Side-chain edits in a nanobody directed at a DnaA C-terminal domain protein

The starting design was a nanobody of 122 residues, modelled against a largely helical face of a chromosomal replication initiator DnaA C-terminal domain-containing protein from a marine sediment metagenome.

Target sequence: MVSKVISNKMQNKLPKNIKNILRKVKELVGDIETNKHLKHLLVYLLIKEGYKIKDIATSLNLTRQGVFGISKKIHKNLVTDHLYRIWLNYIKINLFP

Starting sequence: QVQLAESGGGLVQAGGSLRLSCAASGRTSGIKVMGWFRQAPGKERDFVAGIIVSSGSTYYADSVKGRFTITRDNYKNTLYLQMDSLKPEDTAVYYCKGFAFDDDSDEYYSVWGQGTLVTVSS

In silico complex, binder last:
């Protein structure tokens, strides 16, 4: 009965800026747990904004390996795909005005 | 998956106009961005114009601003490129491209059409 209680206490110590971003996402576009592509793009954008991978992983219920994998894949696609760059910029503007 | 089919290419005199169409079919609900690219002989495939499906926001290469207009008919899932004041340097094969999310694989992907030739004579 220890793991769930410890996990909840760790979530309460998350950076307040990430919690505000998650609240704003939920208000504007809905739950990221039901919208997988928004969750992936949010991971990448949080890294670009300077958040630590550990904090992103905890906030979004991902492993650190998962956060690395998402970021690496998006970075590869961003370099090679002009429409992907347009899409990321659109999401960024709506989340970080 | 999504399939794209371009049409409307042809031969036109400089100063003339053409409208290209790109019909999207298949699993089109995942499309996030659509765009037009072109490839002149001996050159790389270059971006021309793009549109965000959900918002209608548009983007243009500097070389075509004020002359080309990208639009999309959400009802028909058809992308358009209105090309006005055409120049010989606009001669190229024009490609439609879609950028979409696949719910089954949790992956973004892109798809190209087959291309349509536009020749602008002087």
């Amino acid at each position: 009965m220890v793991s769930k209680v410890i996990s909840n206490k760790m979530q309460n110590k998350l950076p307040k800026n990430i919690k505000n971003i998650l609240r704003k996402v939920k208000e504007l576009v809905g739950d990221i747990e039901t919208n997988k592509h928004l969750k992936h793009l949010l991971v990448y954008l949080l890294i670009k904004e300077g958040y630590k991978i550990k904090d992103i992983a905890t906030s979004l219920n991902l492993t650190r390996q998962g956060v690395f994998g998402i970021s690496k894949k998006i970075h590869k696609n961003l370099v090679t795909d002009h429409l992907y760059r347009i899409w990321l910029n659109y999401i960024k503007i709506n989340l970080f005005p | 998956q999504v399939q794209l089919a371009e049409s409307g290419g042809g031969l036109v005199q400089a100063g003339g106009s053409l409208r290209l169409s790109c019909a999207a079919s298949g699993r089109t609900s995942g499309i996030k961005v659509m765009g037009w690219f072109r490839q002149a002989p001996g050159k790389e495939r270059d971006f021309v114009a793009g549109i965000i499906v959900s918002s209608g926001s548009t983007y243009y290469a500097d070389s075509v601003k004020g002359r080309f207009t990208i639009t999309r008919d959400n009802y028909k899932n058809t992308l358009y490129l209105q090309m006005d004041s055409l120049k010989p340097e606009d001669t190229a094969v024009y490609y439609c491209k879609g950028f979409a999310f696949d719910d089954d694989s949790d992956e973004y992907y892109s798809v190209w059409g087959q291309g349509t030739l536009v020749t602008v004579s002087s």

Nothing was measured in the laboratory; all structures and effects on binding were computed. Numbering runs sequentially along each chain and follows no antibody scheme.

Binder V33 in CDR1 and F99 in CDR3 rested on target L83 and W87, while framework F37 and F47 covered target H82. CDR2 lay over target I86, W87 and Y90. In CDR3, K97 and E107 formed salt bridges with target D81 and K73, respectively. Each variant was made by editing the best binder so far, termed the incumbent, and was compared with it.

1. V33→L + S55→G changed the valine on target L83 and W87 and the serine on target Y90. The calculation strongly disfavored the pair. No reliable pose emerged, so crowding by leucine could not be distinguished from loosening of CDR2 by glycine.

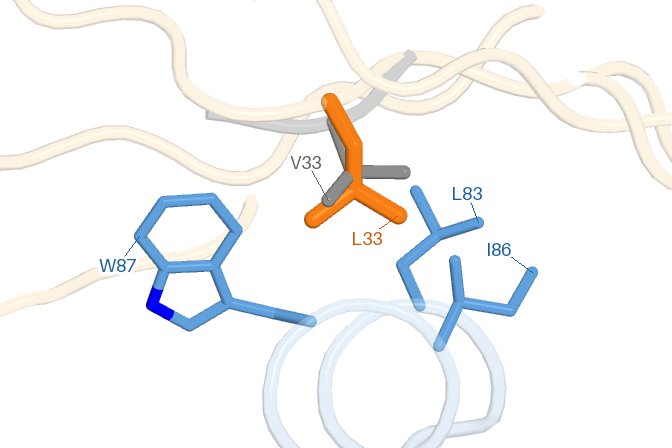
V33→L beside target L83, I86 and W87, with the old side chain gray, the new one orange and target residues blue. Dashes in these pictures mark polar contacts in a single prediction; a bond that most other predictions lack is treated as absent in the text.

2. V33→W + S55→Q + Y59→L + F101→V altered the same two sites and the rings touching target I86 and H37. A large predicted loss followed, and the binder could not be placed with confidence. Tryptophan may have been too bulky, although any of the edits could have contributed.

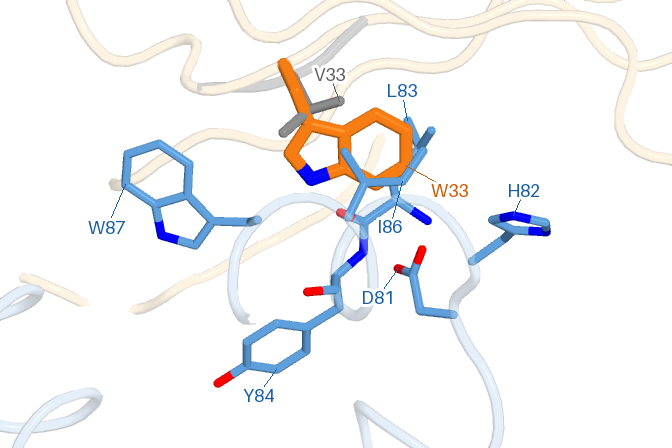
V33→W near target L83, Y84, I86 and W87.

3. S57→T + D106→P replaced a serine without a stable partner and an aspartate lying against target K36. The modelled interface improved, and this variant became the incumbent. T57 reached target Y90, and P106 met target K36 and H40. Proline may have stiffened CDR3, while threonine offered a methyl group to an aromatic ring.

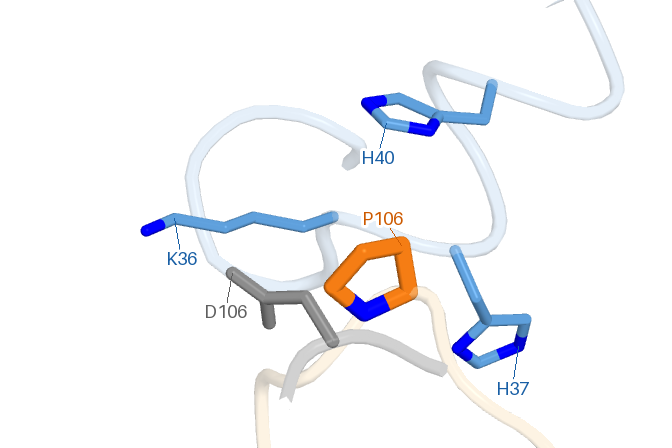
D106→P beside target K36, H37 and H40.

4. V33→K + F101→R put positive charges at sites that both touched target W87, along with L83 and H37, respectively. The pair was expected to reduce affinity sharply. No dependable pose was found, plausibly because burying charge against nonpolar surface is costly.

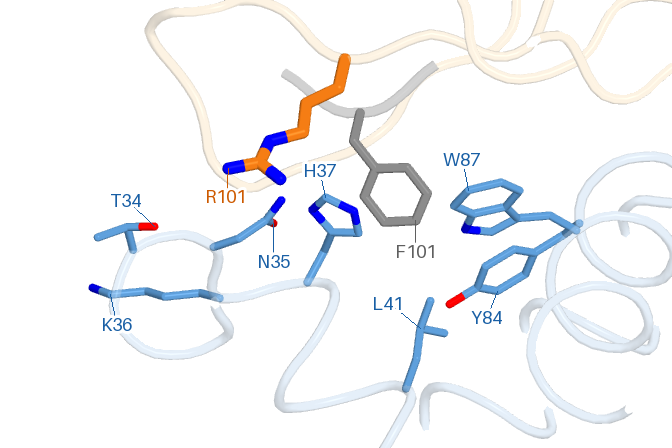
F101→R near target H37, Y84 and W87.

5. V33→R + S55→M + Y59→L + F101→Y changed residues contacting target L83, W87, Y90, I86 and H37, including a serine now hydrogen-bonded to Y90. The modelled interface deteriorated severely, leaving the placement uncertain. Arginine probably suited the valine's nonpolar site poorly, but its effect was not isolated.

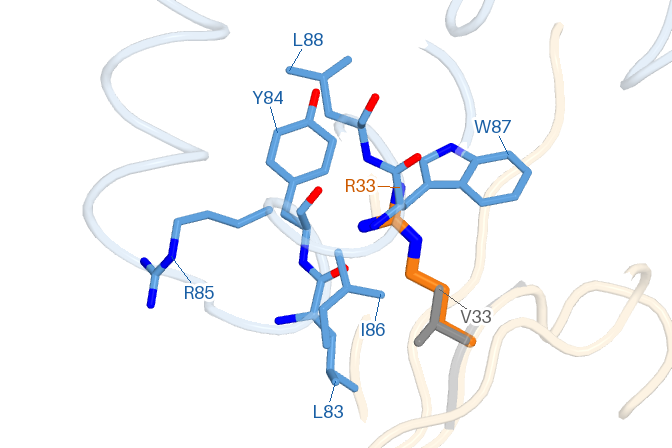
V33→R among target L83, Y84, I86 and W87.

6. V33→Y + S110→H set rings in place of the valine on target L83 and W87 and the serine hydrogen-bonded to target D81. The predicted loss was large. Without a trustworthy pose, crowding at either site remained only a possible explanation.

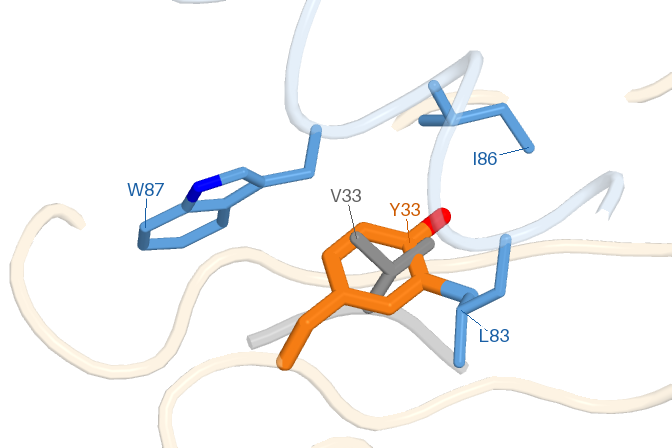
V33→Y beside target L83, I86 and W87.

7. V33→Q + S55→T + K97→Y + D104→E altered contacts with target L83, W87 and Y90, the salt bridge to D81 and a glancing contact with K36. This variant was heavily disfavored by the calculation and had no convincing pose. Removing the charge pair and making position 33 polar were both plausible causes.

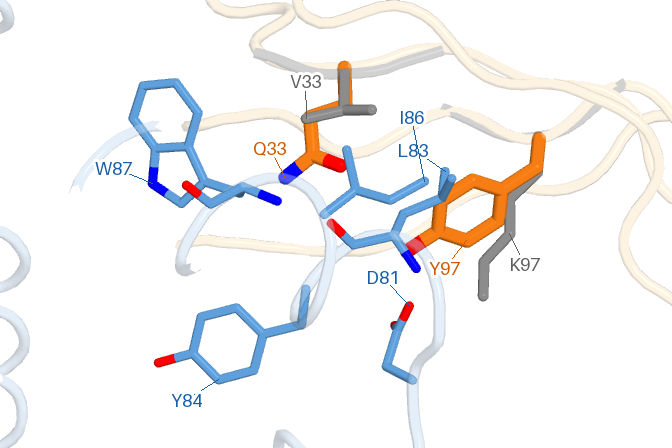
V33→Q + K97→Y near target D81, L83 and W87.

8. V33→T + P106→D introduced a hydroxyl beside target L83 and W87 and removed the proline on target K36 and H40. The result was a predicted loss. T33 kept only target L83, and D106 had no steady partner. Threonine's valine-like shape may have preserved the pose, while both edits gave up nonpolar contact.

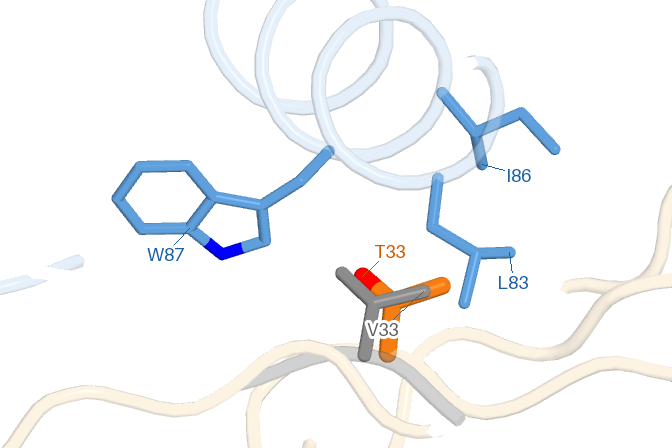
V33→T beside target L83, I86 and W87.

9. V33→I + G98→I enlarged the valine on target L83 and W87 and a glycine grazing L83. The calculation disfavored the change. I33 added target I86, but I98 remained peripheral and binder S55 no longer rested against target Y90. Extra bulk may have strained the loops, although the contacts did not establish this.

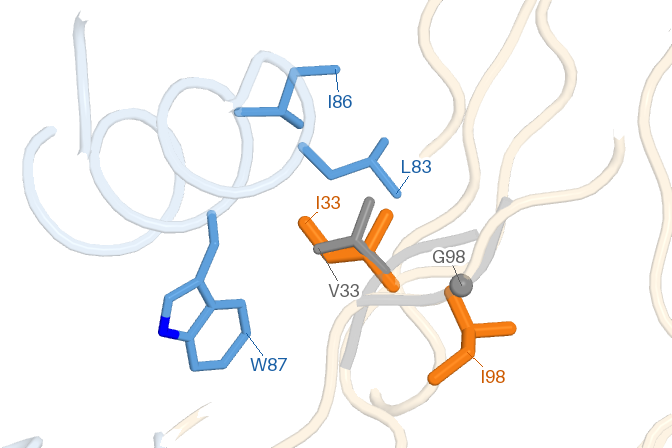
V33→I + G98→I near target L83, I86 and W87.

10. E107→Y + Y108→K replaced the glutamate paired with target K73 and the tyrosine against target N77, D81 and Y84. These edits were expected to reduce affinity. K108 formed a salt bridge with target D81, whereas Y107 only brushed K73. The new charge pair apparently did not repay the loss of the old pair and the ring at 108.

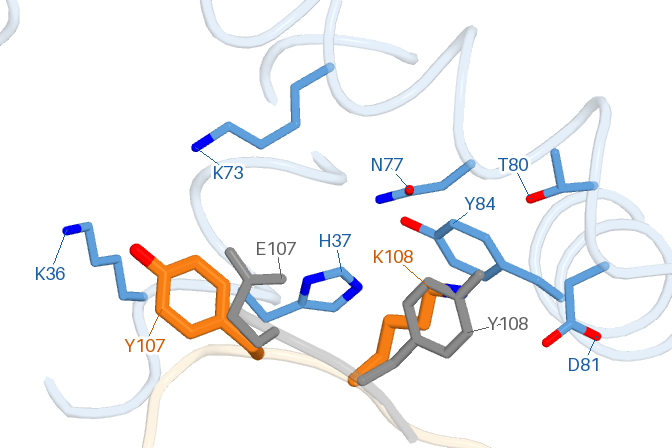
E107→Y + Y108→K near target K73, N77, D81 and Y84.

11. F99→D + P106→F exchanged the ring on target L83, Y84 and W87 and the proline on target K36 and H40. Predicted affinity was essentially unchanged, and the incumbent stayed. D99 hydrogen-bonded to the backbone of target Y84, and F106 met target N35. These contacts may have offset repulsion from nearby target D81 and a lost salt bridge to K73.

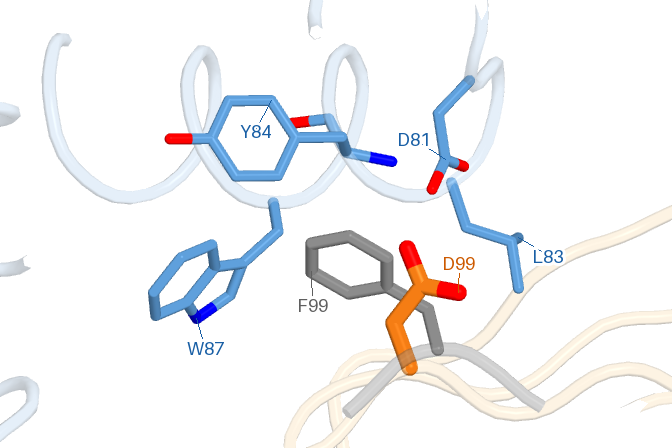
F99→D among target D81, L83, Y84 and W87.

12. K97→L + S105→N replaced the lysine that paired with target D81 and leaned on L83, and a serine skimming target K36 and H37. The modelled interface deteriorated greatly, and no reliable pose remained. Because the serine was peripheral, the missing salt bridge was the likelier cause.

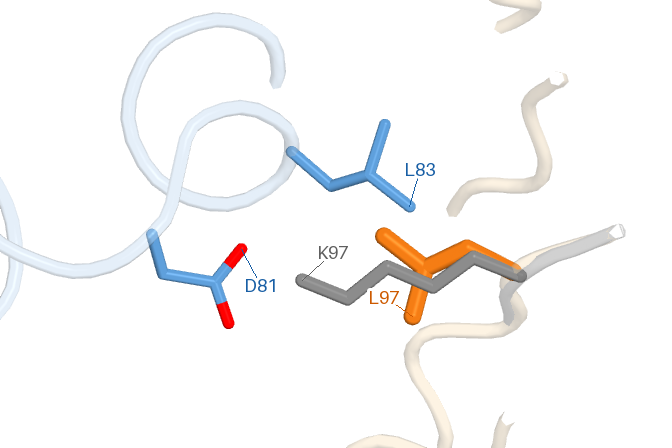
K97→L beside target D81 and L83.

13. S55→Y + Y59→R changed the serine hydrogen-bonded to target Y90 and the tyrosine on target I86. A predicted loss resulted. Both new residues kept those neighbors, but the hydrogen bond disappeared, and arginine was perhaps a poorer match for isoleucine.

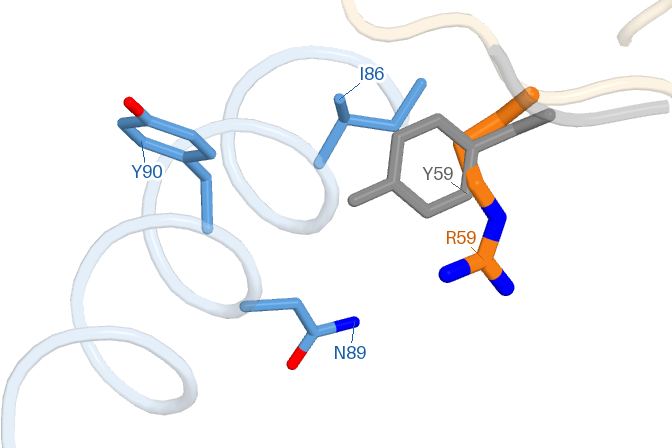
Y59→R near target I86, N89 and Y90.

14. F99→L + D104→Y altered the ring on target L83, Y84 and W87 and an aspartate at the edge of target K36. The calculation favored this variant, which became the incumbent. L99 retained the same partners, Y104 grazed target T34 and K36, and binder Y108 replaced S110 in hydrogen bonding to target D81. Leucine may have fitted more easily, though neither edit was tested alone.

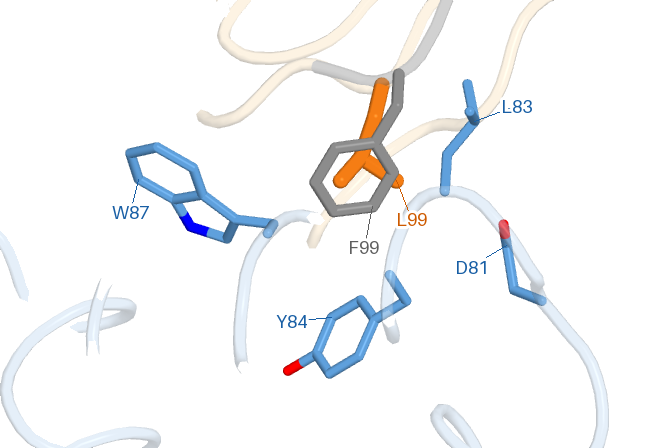
F99→L among target D81, L83, Y84 and W87.

15. I52→E + P106→W replaced the isoleucine on target W87 and Y90 and the proline on target K36 and H40. The pair was expected to reduce affinity greatly. E52 lost target W87, while W106 lay along target T34, N35 and K36. Since phenylalanine at 106 had been tolerated in variant 11, the carboxylate beside aromatic rings seemed the greater liability.

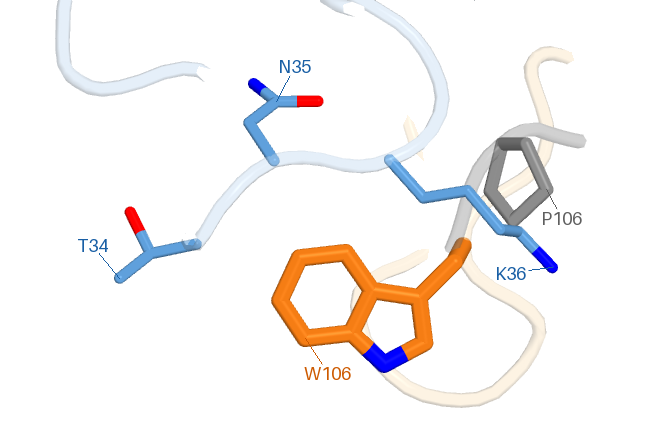
P106→W beside target T34, N35 and K36.

16. I52→V + S54→I + Y104→D + S105→R shortened the residue on target W87 and Y90 and changed others that lightly touched target Y90, T34, K36 and H37. A predicted gain made this variant the incumbent. V52 kept both aromatic partners and I54 settled against target Y90, while D104 and R105 made little side-chain contact. Fuller nonpolar coverage of Y90 may have outweighed its lost hydrogen bond with binder S55.

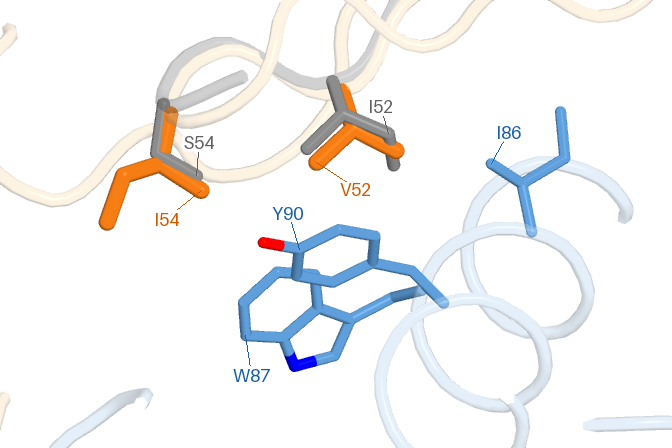
I52→V + S54→I near target I86, W87 and Y90.

17. Y59→L + D103→Y replaced a tyrosine that touched target I86 and hydrogen-bonded to N89, and an aspartate whose backbone bonded to that of target K36. The modelled interface deteriorated. The pose shifted, with L59 scarcely reaching target I86 and Y103 brushing target D31 and E33. The lost hydrogen bonds had possibly helped to orient the binder.

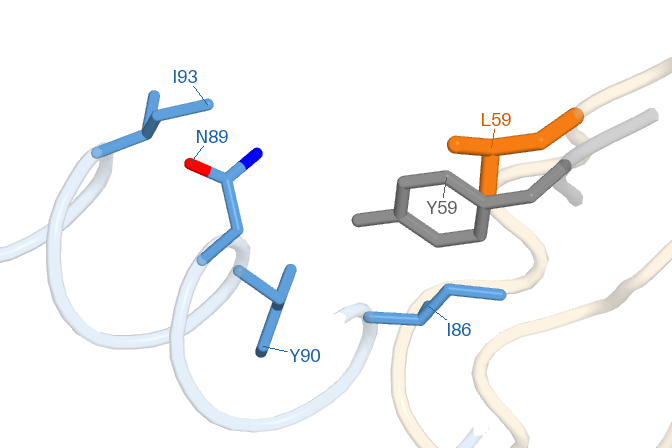
Y59→L near target I86, N89, Y90 and I93.

Variant 16 was the best design overall, with a confidently modelled interface and a large predicted gain over the start. It carried I52→V + S54→I + S57→T + F99→L + S105→R + D106→P, position 104 having returned to aspartate.

Final sequence: QVQLAESGGGLVQAGGSLRLSCAASGRTSGIKVMGWFRQAPGKERDFVAGIVVISGTTYYADSVKGRFTITRDNYKNTLYLQMDSLKPEDTAVYYCKGLAFDDDRPEYYSVWGQGTLVTVSS

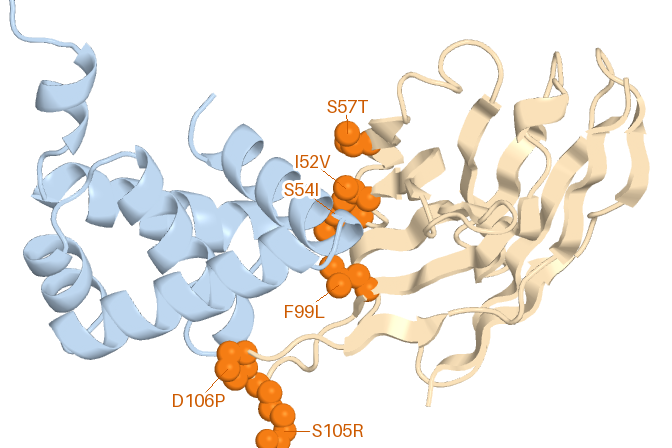
The final complex, with the target pale blue, the binder pale orange and side chains that differ from the start as orange spheres.

The predictions favored a binder that covered target L83, I86, W87 and Y90 with compact nonpolar side chains at 33, 52 and 54, flanked by the rings of binder F37, F47 and Y59. They also favored keeping binder K97 and Y108 at target D81. Leucine at 99, threonine at 57 and proline at 106 accompanied gains, although aspartate at 99 with phenylalanine at 106 was tolerated.

Because edits always came in groups, preferences at single positions remained inferences. Every variant that replaced V33 was disfavored, least severely with the similarly β-branched threonine and isoleucine. On these predictions, the changes to avoid were bulk or charge at 33, an acid at 52, and removal of the lysine at 97 or the tyrosine at 59.